# Tuning a nanobody against the bacterial toxin RelE

The starting design was a 126-residue nanobody with its CDR2 and CDR3 loops laid against a mostly helical face of RelE, a bacterial addiction module toxin.

Target sequence: MMKTMKKLVWIGDALKQLKQFPEEIKDSIGYALHQVQEGKVPRNAKPLKGLRPAVMEIVSDYDTNTYRTVYTVKIAEVVYVLHCFQKKSKRGIKTPKQEVELIKQRLREAEILSQNKR

Starting nanobody: QVQLVESGGGLVQAGGSLRLSCAASGLTSSISMTAWFRRAPGKEREFVAAIFRSSGLTYYADSVKGRFTISRDHAKNTVSLQMNSLRPEDTAVYYCAAIADHFGTVGTRPEDYDYWGQGTRVTVSA

Structure prediction before any mutation:
């Protein structure tokens, strides 16, 4: 049985933001996203609290910083990477509201894209 | 700007082992990922294993998992492929390839790679 790999599509400036991360974090995220393309769930991925449908985030720690990569799990045979950001604050474990709103906006964009591609 | 030279190929009996090496020269700091591919007679190149330069994370084709180990020596700019429990179907020309990219997922297709060595032949006799 040949492996079927999901396509990887970057929404907005998600790829540009990821490219600014430390090299070791970029490697870790690249490895995790490859697992997602294979239909797997990386060990460092978890559902993004408060969002529906299923939206996942890869949580990557490096030094004293945490990096988040947010992607979709159930839109056809495509993995949409919605947002990549560094959690800069020690003020809490919650994703800042501004990031959540951007993720919601980009999720709507991904859904529209999937309908247009048929 | 990057040159890759493979070595270590040869003839080995089934069940045996070989260790391949890939020496990189030139702008080696630009490499983000190094991989091994192989081409059996009459077939297209197929992915074998890859290693990320910065993290050392590794990824393997299912057909070689548990038998092959990719590793790196950062100081010598070499990447090695330890091949154990070799089978006749492992017979192929093995190629080292590299990506000069600041980000990518695991490149499993030949077109994902920017630089290629000339290959080293591995023959596994029954």
């Amino acid at each position: 049985m040949m492996k079927t790999m999901k396509k990887l599509v970057w929404i907005g400036d998600a790829l540009k933001q990821l490219k600014q991360f430390p090299e070791e974090i970029k490697d870790s995220i690249g490895y995790a996203l490859h697992q997602v393309q294979e239909g797997k769930v990386p060990r460092n991925a978890k559902p993004l609290k408060g969002l529906r449908p299923a939206v996942m985030e890869i949580v990557s720690d490096y030094d004293t910083n945490t990096y988040r990569t947010v992607y979709t799990v159930k839109i056809a045979e495509v993995v949409y990477v919605l947002h990549c950001f560094q959690k800069k604050s020690k003020r809490g474990i919650k994703t800042p509201k501004q990031e959540v709103e951007l993720i919601k906006q980009r999720l709507r964009e991904a859904e529209i894209l999937s309908q247009n591609k048929r | 700007q990057v040159q890759l030279v493979e070595s270590g190929g040869g003839l080995v009996q089934a069940g045996g082992s070989l260790r391949l090496s890939c020496a990189a020269s030139g702008l080696t700091s630009s490499i983000s990922m190094t991989a091994w591919f192989r081409r059996a007679p009459g077939k297209e190149r197929e992915f074998v294993a890859a290693i990320f330069r910065s993290s050392g994370l590794t990824y393997y084709a299912d057909s070689v998992k548990g038998r092959f180990t990719i590793s790196r020596d950062h100081a010598k700019n070499t990447v090695s492929l330890q091949m154990n429990s070799l089978r006749p179907e492992d017979t192929a020309v093995y190629y080292c390839a590299a990506i000069a990219d600041h980000f990518g997922t695991v490149g499993t297709r030949p077109e994902d790679y920017d630089y290629w060595g000339q290959g080293t032949r591995v023959t596994v006799s029954a």

In CDR2, F52, S54, S55, L57 and Y59 ran along the target from E23 past D27, Y31 and H34 to E38. In CDR3, F103 sat among the target's W10, L15, L18, K26 and G30, while T105 and V106 gathered around its H34. Framework residue D62 formed a salt bridge with target K3. Numbering is sequential along each chain and follows no antibody scheme.

Every structure and binding effect described here was computed, not measured. Each trial mutated the current lead, meaning the best nanobody up to that point.

## Trial 1: F52I

Predicted binding was weaker with F52I in CDR2. The phenylalanine had rested against target D27 and Y31, and the isoleucine variant could not be placed reliably. A branched side chain may be a poor substitute for a flat ring on this helix.

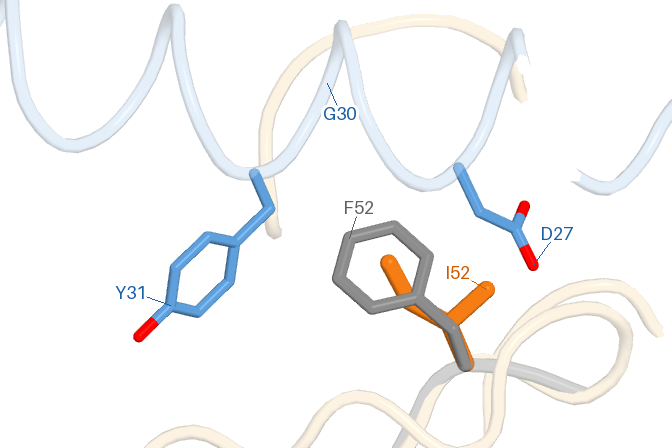
F52I overlaid on the earlier pose, with the old side chain gray, the new one orange and target D27, G30 and Y31 blue. These views use one predicted model apiece and draw its polar contacts as dashes; the discussion ignores those that don't recur across predictions.

## Trial 2: L57F

L57F, also in CDR2, ranked worse than the starting design. Leucine had leaned on target Y31. Phenylalanine could in principle stack there, but no dependable pose emerged, perhaps because the larger, stiffer side chain did not fit.

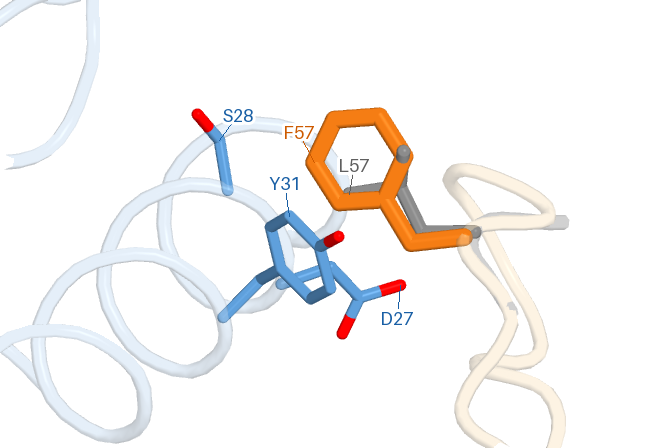
L57F beside target D27, S28 and Y31.

## Trial 3: Y59Q

The CDR2 mutation Y59Q was predicted to be harmful. Tyrosine had both packed against and hydrogen-bonded to target H34 and E38. Glutamine can form hydrogen bonds too, but lacks the ring and has less reach. With the variant's pose uncertain, the cause stayed open.

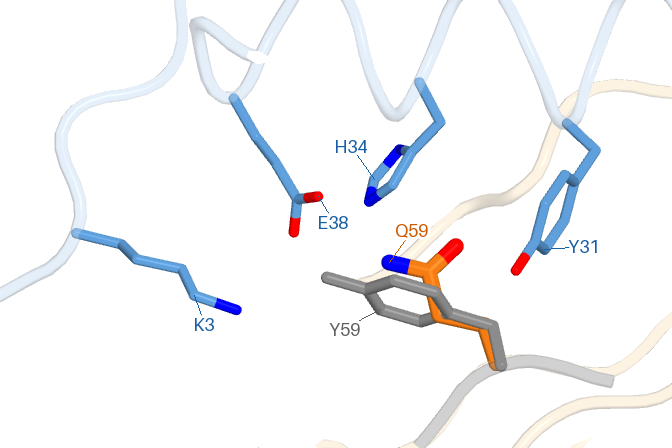
Y59Q overlaid on the earlier pose, near target K3, Y31, H34 and E38.

## Trial 4: T58A

T58A ranked better and became the current lead. Threonine and alanine alike only grazed target Y31 from this CDR2 position, so the contacts did not explain the gain. All later variants carried A58.

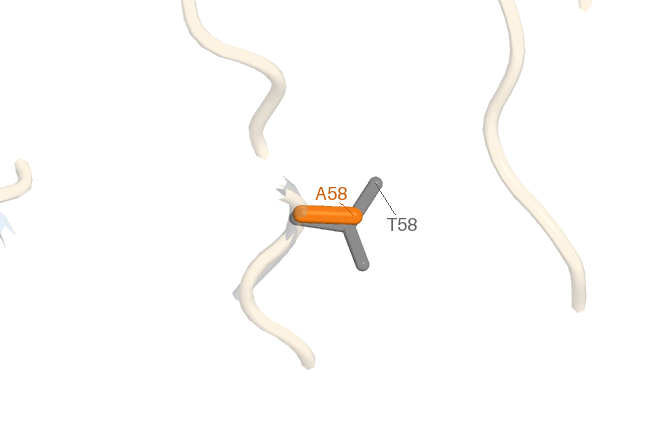
T58A, with no target residue close enough to be drawn.

## Trial 5: Y59F

With Y59F, predicted binding was much weaker. In the current lead, Y59 lay against target Y31, H34 and E38 and hydrogen-bonded to E38. Removing just its hydroxyl left no reliable pose, suggesting that a ring here benefits from a polar tip facing the glutamate.

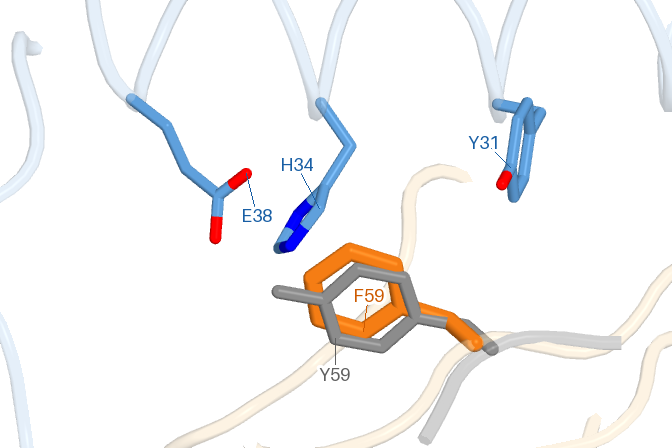
Y59F beside target Y31, H34 and E38.

## Trial 6: V106H

V106H in CDR3 was predicted to be strongly deleterious. Valine had nestled against target H34, with a backbone hydrogen bond joining the two. The variant had no trustworthy placement, possibly because a larger, polar ring disturbed that close approach.

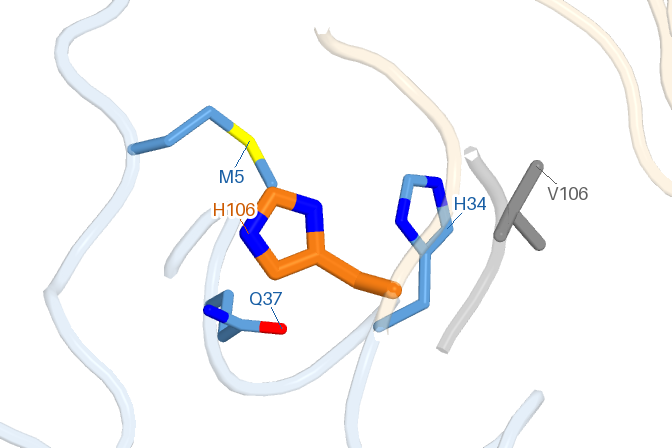
V106H near target M5, H34 and Q37.

## Trial 7: S54W

Predicted binding was stronger with S54W, which joined T58A in the current lead. Like serine, tryptophan touched target E23 and made a backbone hydrogen bond to D27. The partners were unchanged, so any explanation is tentative, but the broad ring may have covered more of the glutamate's side chain.

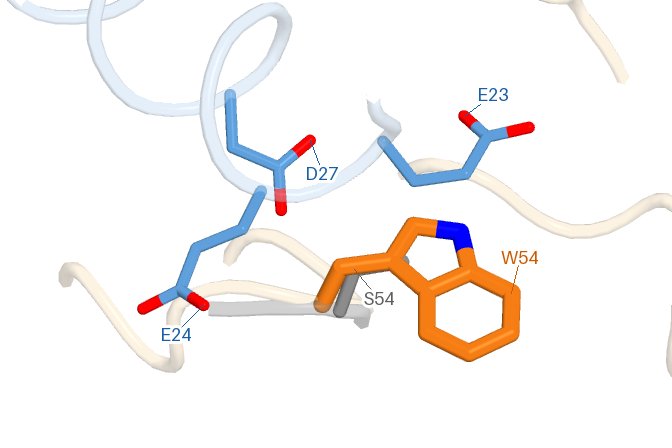
S54W beside target E23, E24 and D27.

## Trial 8: W54Q and V106Y

Together, W54Q and V106Y ranked far worse. The pair replaced both the tryptophan on target E23 and the valine on target H34, and the complex could no longer be modelled with confidence. The result fitted the idea that binder position 106 tolerates rings poorly, though either mutation could have been responsible.

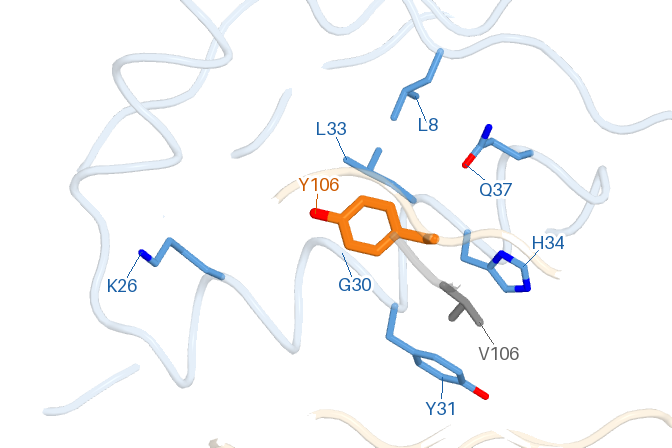
V106Y among target L8, K26, G30, Y31, L33, H34 and Q37.

## Trial 9: W54R and S55H

Combining W54R with S55H was predicted to be very harmful. Both original residues had made backbone hydrogen bonds to target D27, and S55 had added packing and a side-chain hydrogen bond. Arginine might seem a natural match for this acidic patch, yet the variant found no convincing pose. The pair may have distorted the loop around D27.

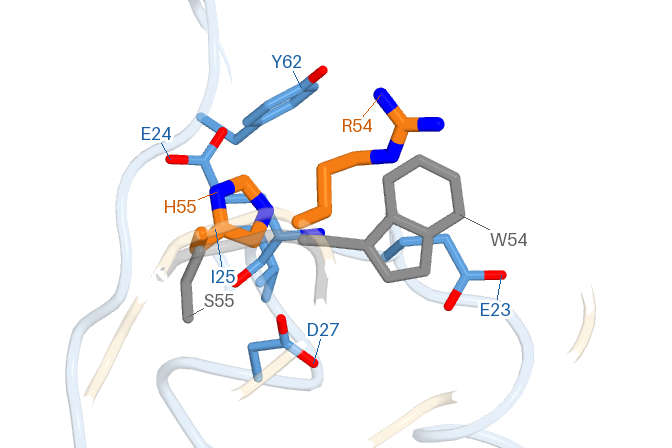
W54R and S55H overlaid on the earlier pose, near target E23, E24, I25, D27 and Y62.

## Trial 10: G104Y

G104Y in CDR3 was predicted to be neutral and was not kept. Glycine had only brushed target G30, whereas tyrosine reached L15, L18 and K19. Meanwhile, binder F103 lost contact with target W10, and binder T105 with target G30. The new packing apparently did no more than offset what its neighbours gave up.

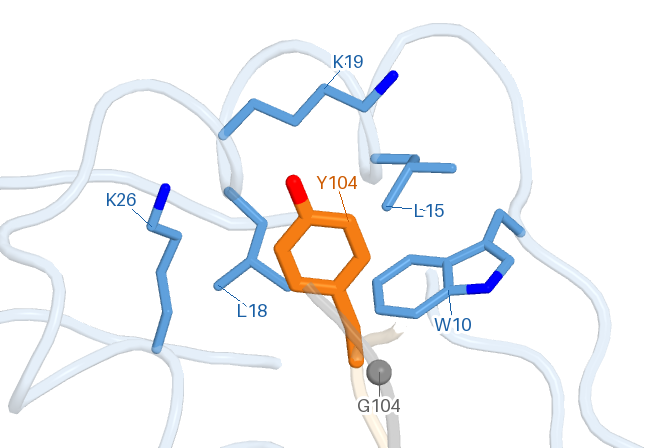
G104Y among target W10, L15, L18, K19 and K26.

## Trial 11: F52A

F52A made predicted binding much weaker. In the current lead, the ring spanned target D27, G30 and Y31, and the alanine variant had no reliable pose. Glycine leaves an open patch on a helix that a ring can cover, which may explain why both isoleucine and alanine fell short.

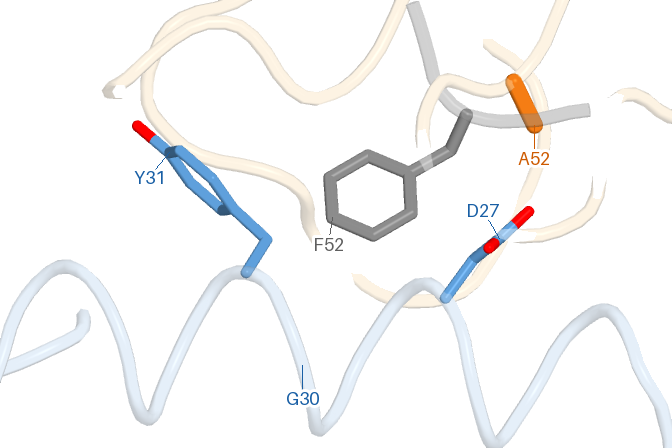
F52A opposite target D27, G30 and Y31.

## Trial 12: S55G

S55G ranked far worse than the current lead. Serine had held target D27 through packing and both backbone and side-chain hydrogen bonds, while the glycine variant's placement was uncertain. Having no side chain at all probably cost contact and loosened the loop.

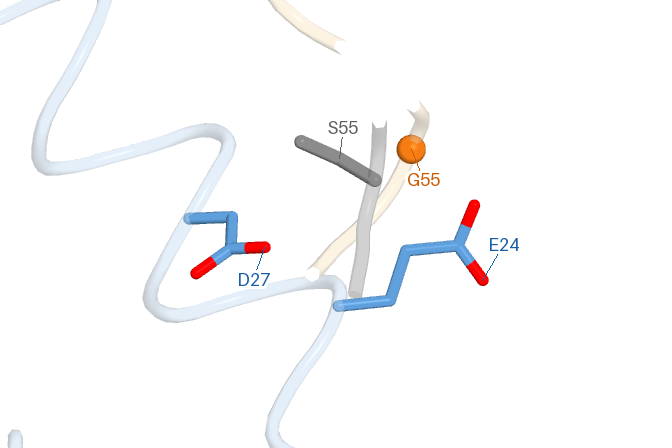
S55G overlaid on the earlier pose, beside target E24 and D27.

## Trial 13: W54K

W54K was predicted to be deleterious. Lysine still touched target E23, but formed no salt bridge and lost the backbone hydrogen bond to D27. Binder F52 also slipped off target G30, and binder F103 off target I29. How the loop sat seemed to matter more than complementary charge.

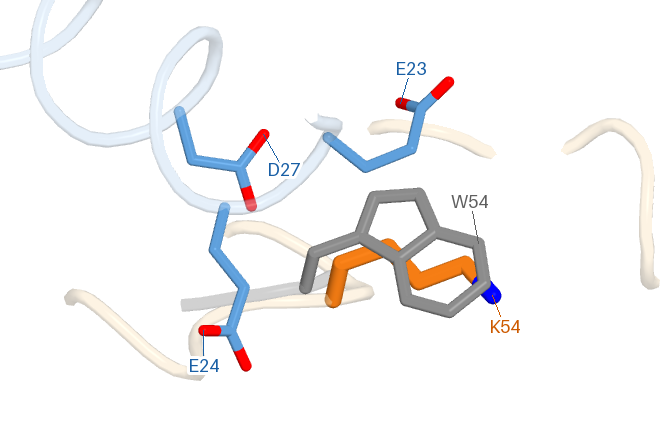
W54K beside target E23, E24 and D27.

## Trial 14: H102F and F103L

The CDR3 pair H102F and F103L was predicted to be beneficial, and both entered the current lead. H102 had touched target K19 and made a backbone hydrogen bond to K26. F102 instead packed against L18, K19 and K26, whose hydrocarbon portions suit a nonpolar ring. L103 gave up the broad contacts of F103 and only skimmed target W10.

Contacts shifted elsewhere too. Binder D62 and D101 gained salt bridges with target K3 and K19, respectively, and binder T105 moved from target G30, L33 and H34 to L8. The gain may reflect this whole rearrangement, and neither mutation could be credited alone.

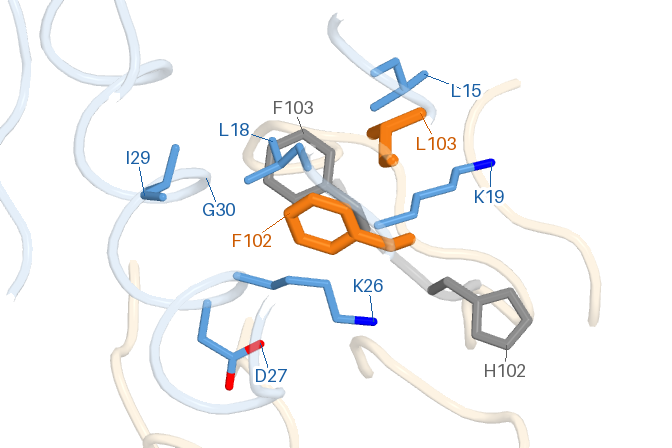
H102F and F103L among target L15, L18, K19, K26, D27, I29 and G30.

## Trial 15: Y59F and D101S

Predicted binding weakened when Y59F was paired with D101S. F59 still lay against target H34 and E38, but lost the tyrosine's hydrogen bonds to K3 and E38. S101 made no lasting contact in place of the salt bridge to target K19. The loss agreed with the earlier Y59F result, leaving the share due to D101S unknown.

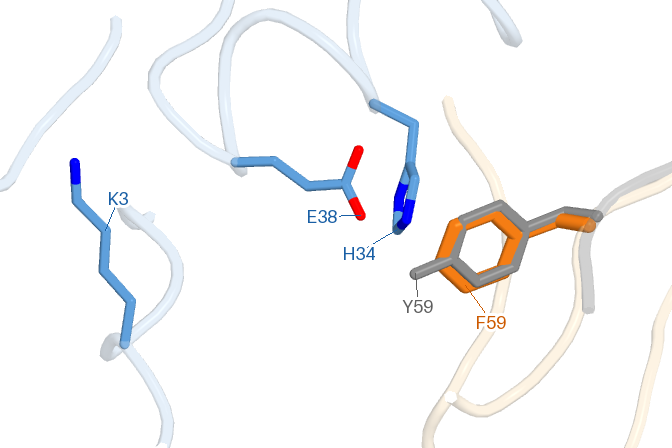
Y59F near target K3, H34 and E38.

## Trial 16: S55R and Y59S

S55R with Y59S ranked about the same, so the current lead stayed. R55 lost serine's side-chain hydrogen bond to target D27, but kept the backbone bond and packing and also reached E24. Binder W54 gained packing against target D27. S59 lost the bonds to target K3 and E38 and scarcely met Y31 and H34. Gains at one end of CDR2 may have balanced losses at the other, though neither mutation was tested alone.

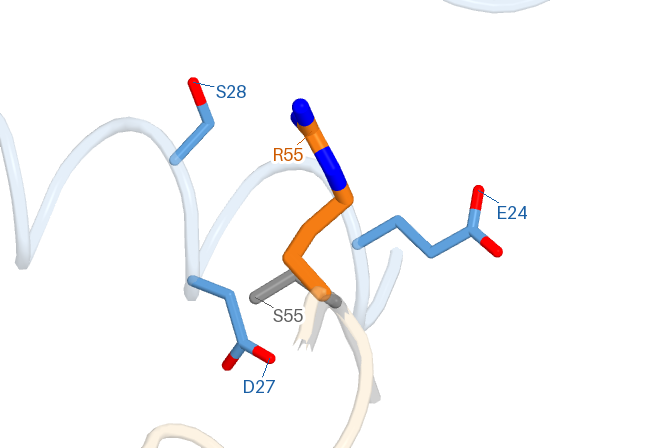
S55R beside target E24, D27 and S28.

## Trial 17: T105L

T105L in CDR3 was predicted to be highly deleterious. Threonine had touched target L8 and hydrogen-bonded to Q37. Leucine touched both but could not make that bond, and the salt bridges from binder D62 and D101 to target K3 and K19 disappeared. A small polar residue here may have helped seat the wider interface.

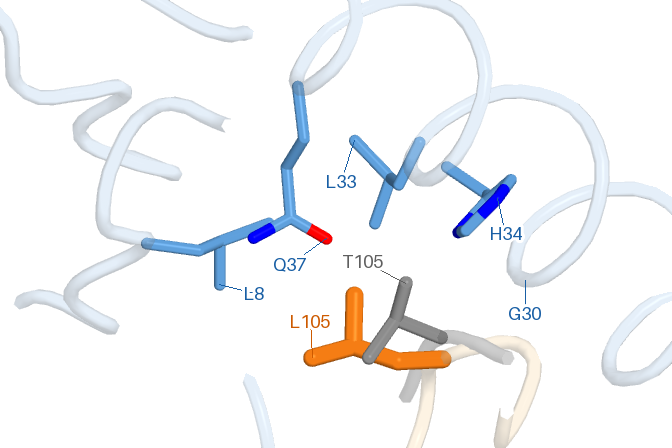
T105L among target L8, G30, L33, H34 and Q37.

## The best design: S54W, T58A, H102F and F103L

The design from trial 14 was the best overall. It ranked far better than the start, and its interface was predicted with confidence.

Final nanobody: QVQLVESGGGLVQAGGSLRLSCAASGLTSSISMTAWFRRAPGKEREFVAAIFRWSGLAYYADSVKGRFTISRDHAKNTVSLQMNSLRPEDTAVYYCAAIADFLGTVGTRPEDYDYWGQGTRVTVSA

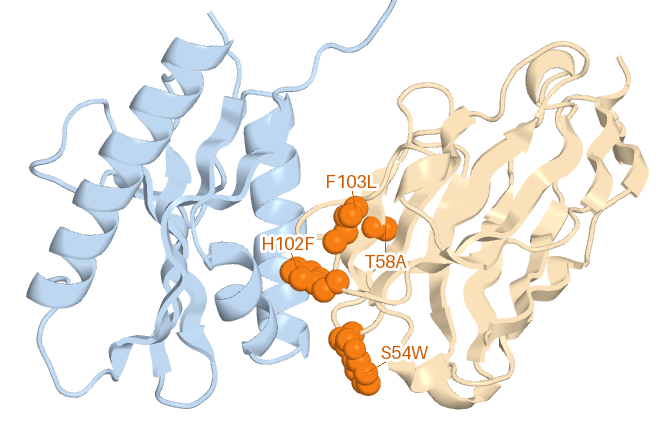
The final complex, with RelE pale blue, the nanobody pale orange and the side chains from S54W, T58A, H102F and F103L as orange spheres.

## What RelE wants from a binder

In CDR2, the predictions favored aromatic packing around hydrogen bonds to target D27. That meant F52 over target G30 and Y31, W54 against target E23 and E24, S55 bonded to target D27, and L57 on target Y31. Binder Y59 supplied a ring and hydroxyl for target H34, E38 and K3, although R55 with S59 was a comparable combination. Alanine was preferred to threonine at binder position 58, despite little contact.

In CDR3, they favored F102 paired with L103, with the ring against target L18, K19 and K26. They also favored a small polar T105 for target Q37 and a compact V106 on target H34. Salt bridges from binder D62 and D101 accompanied this arrangement, though their individual value was not isolated.

The nanobody changes predicted to be harmful included shrinking F52, putting lysine at 54 or glycine at 55, placing phenylalanine at 57 or 59, using leucine at 105, and introducing a ring at 106. Extra contacts or a matching charge did not guarantee stronger predicted binding, particularly when neighbouring residues lost their own hold on the target.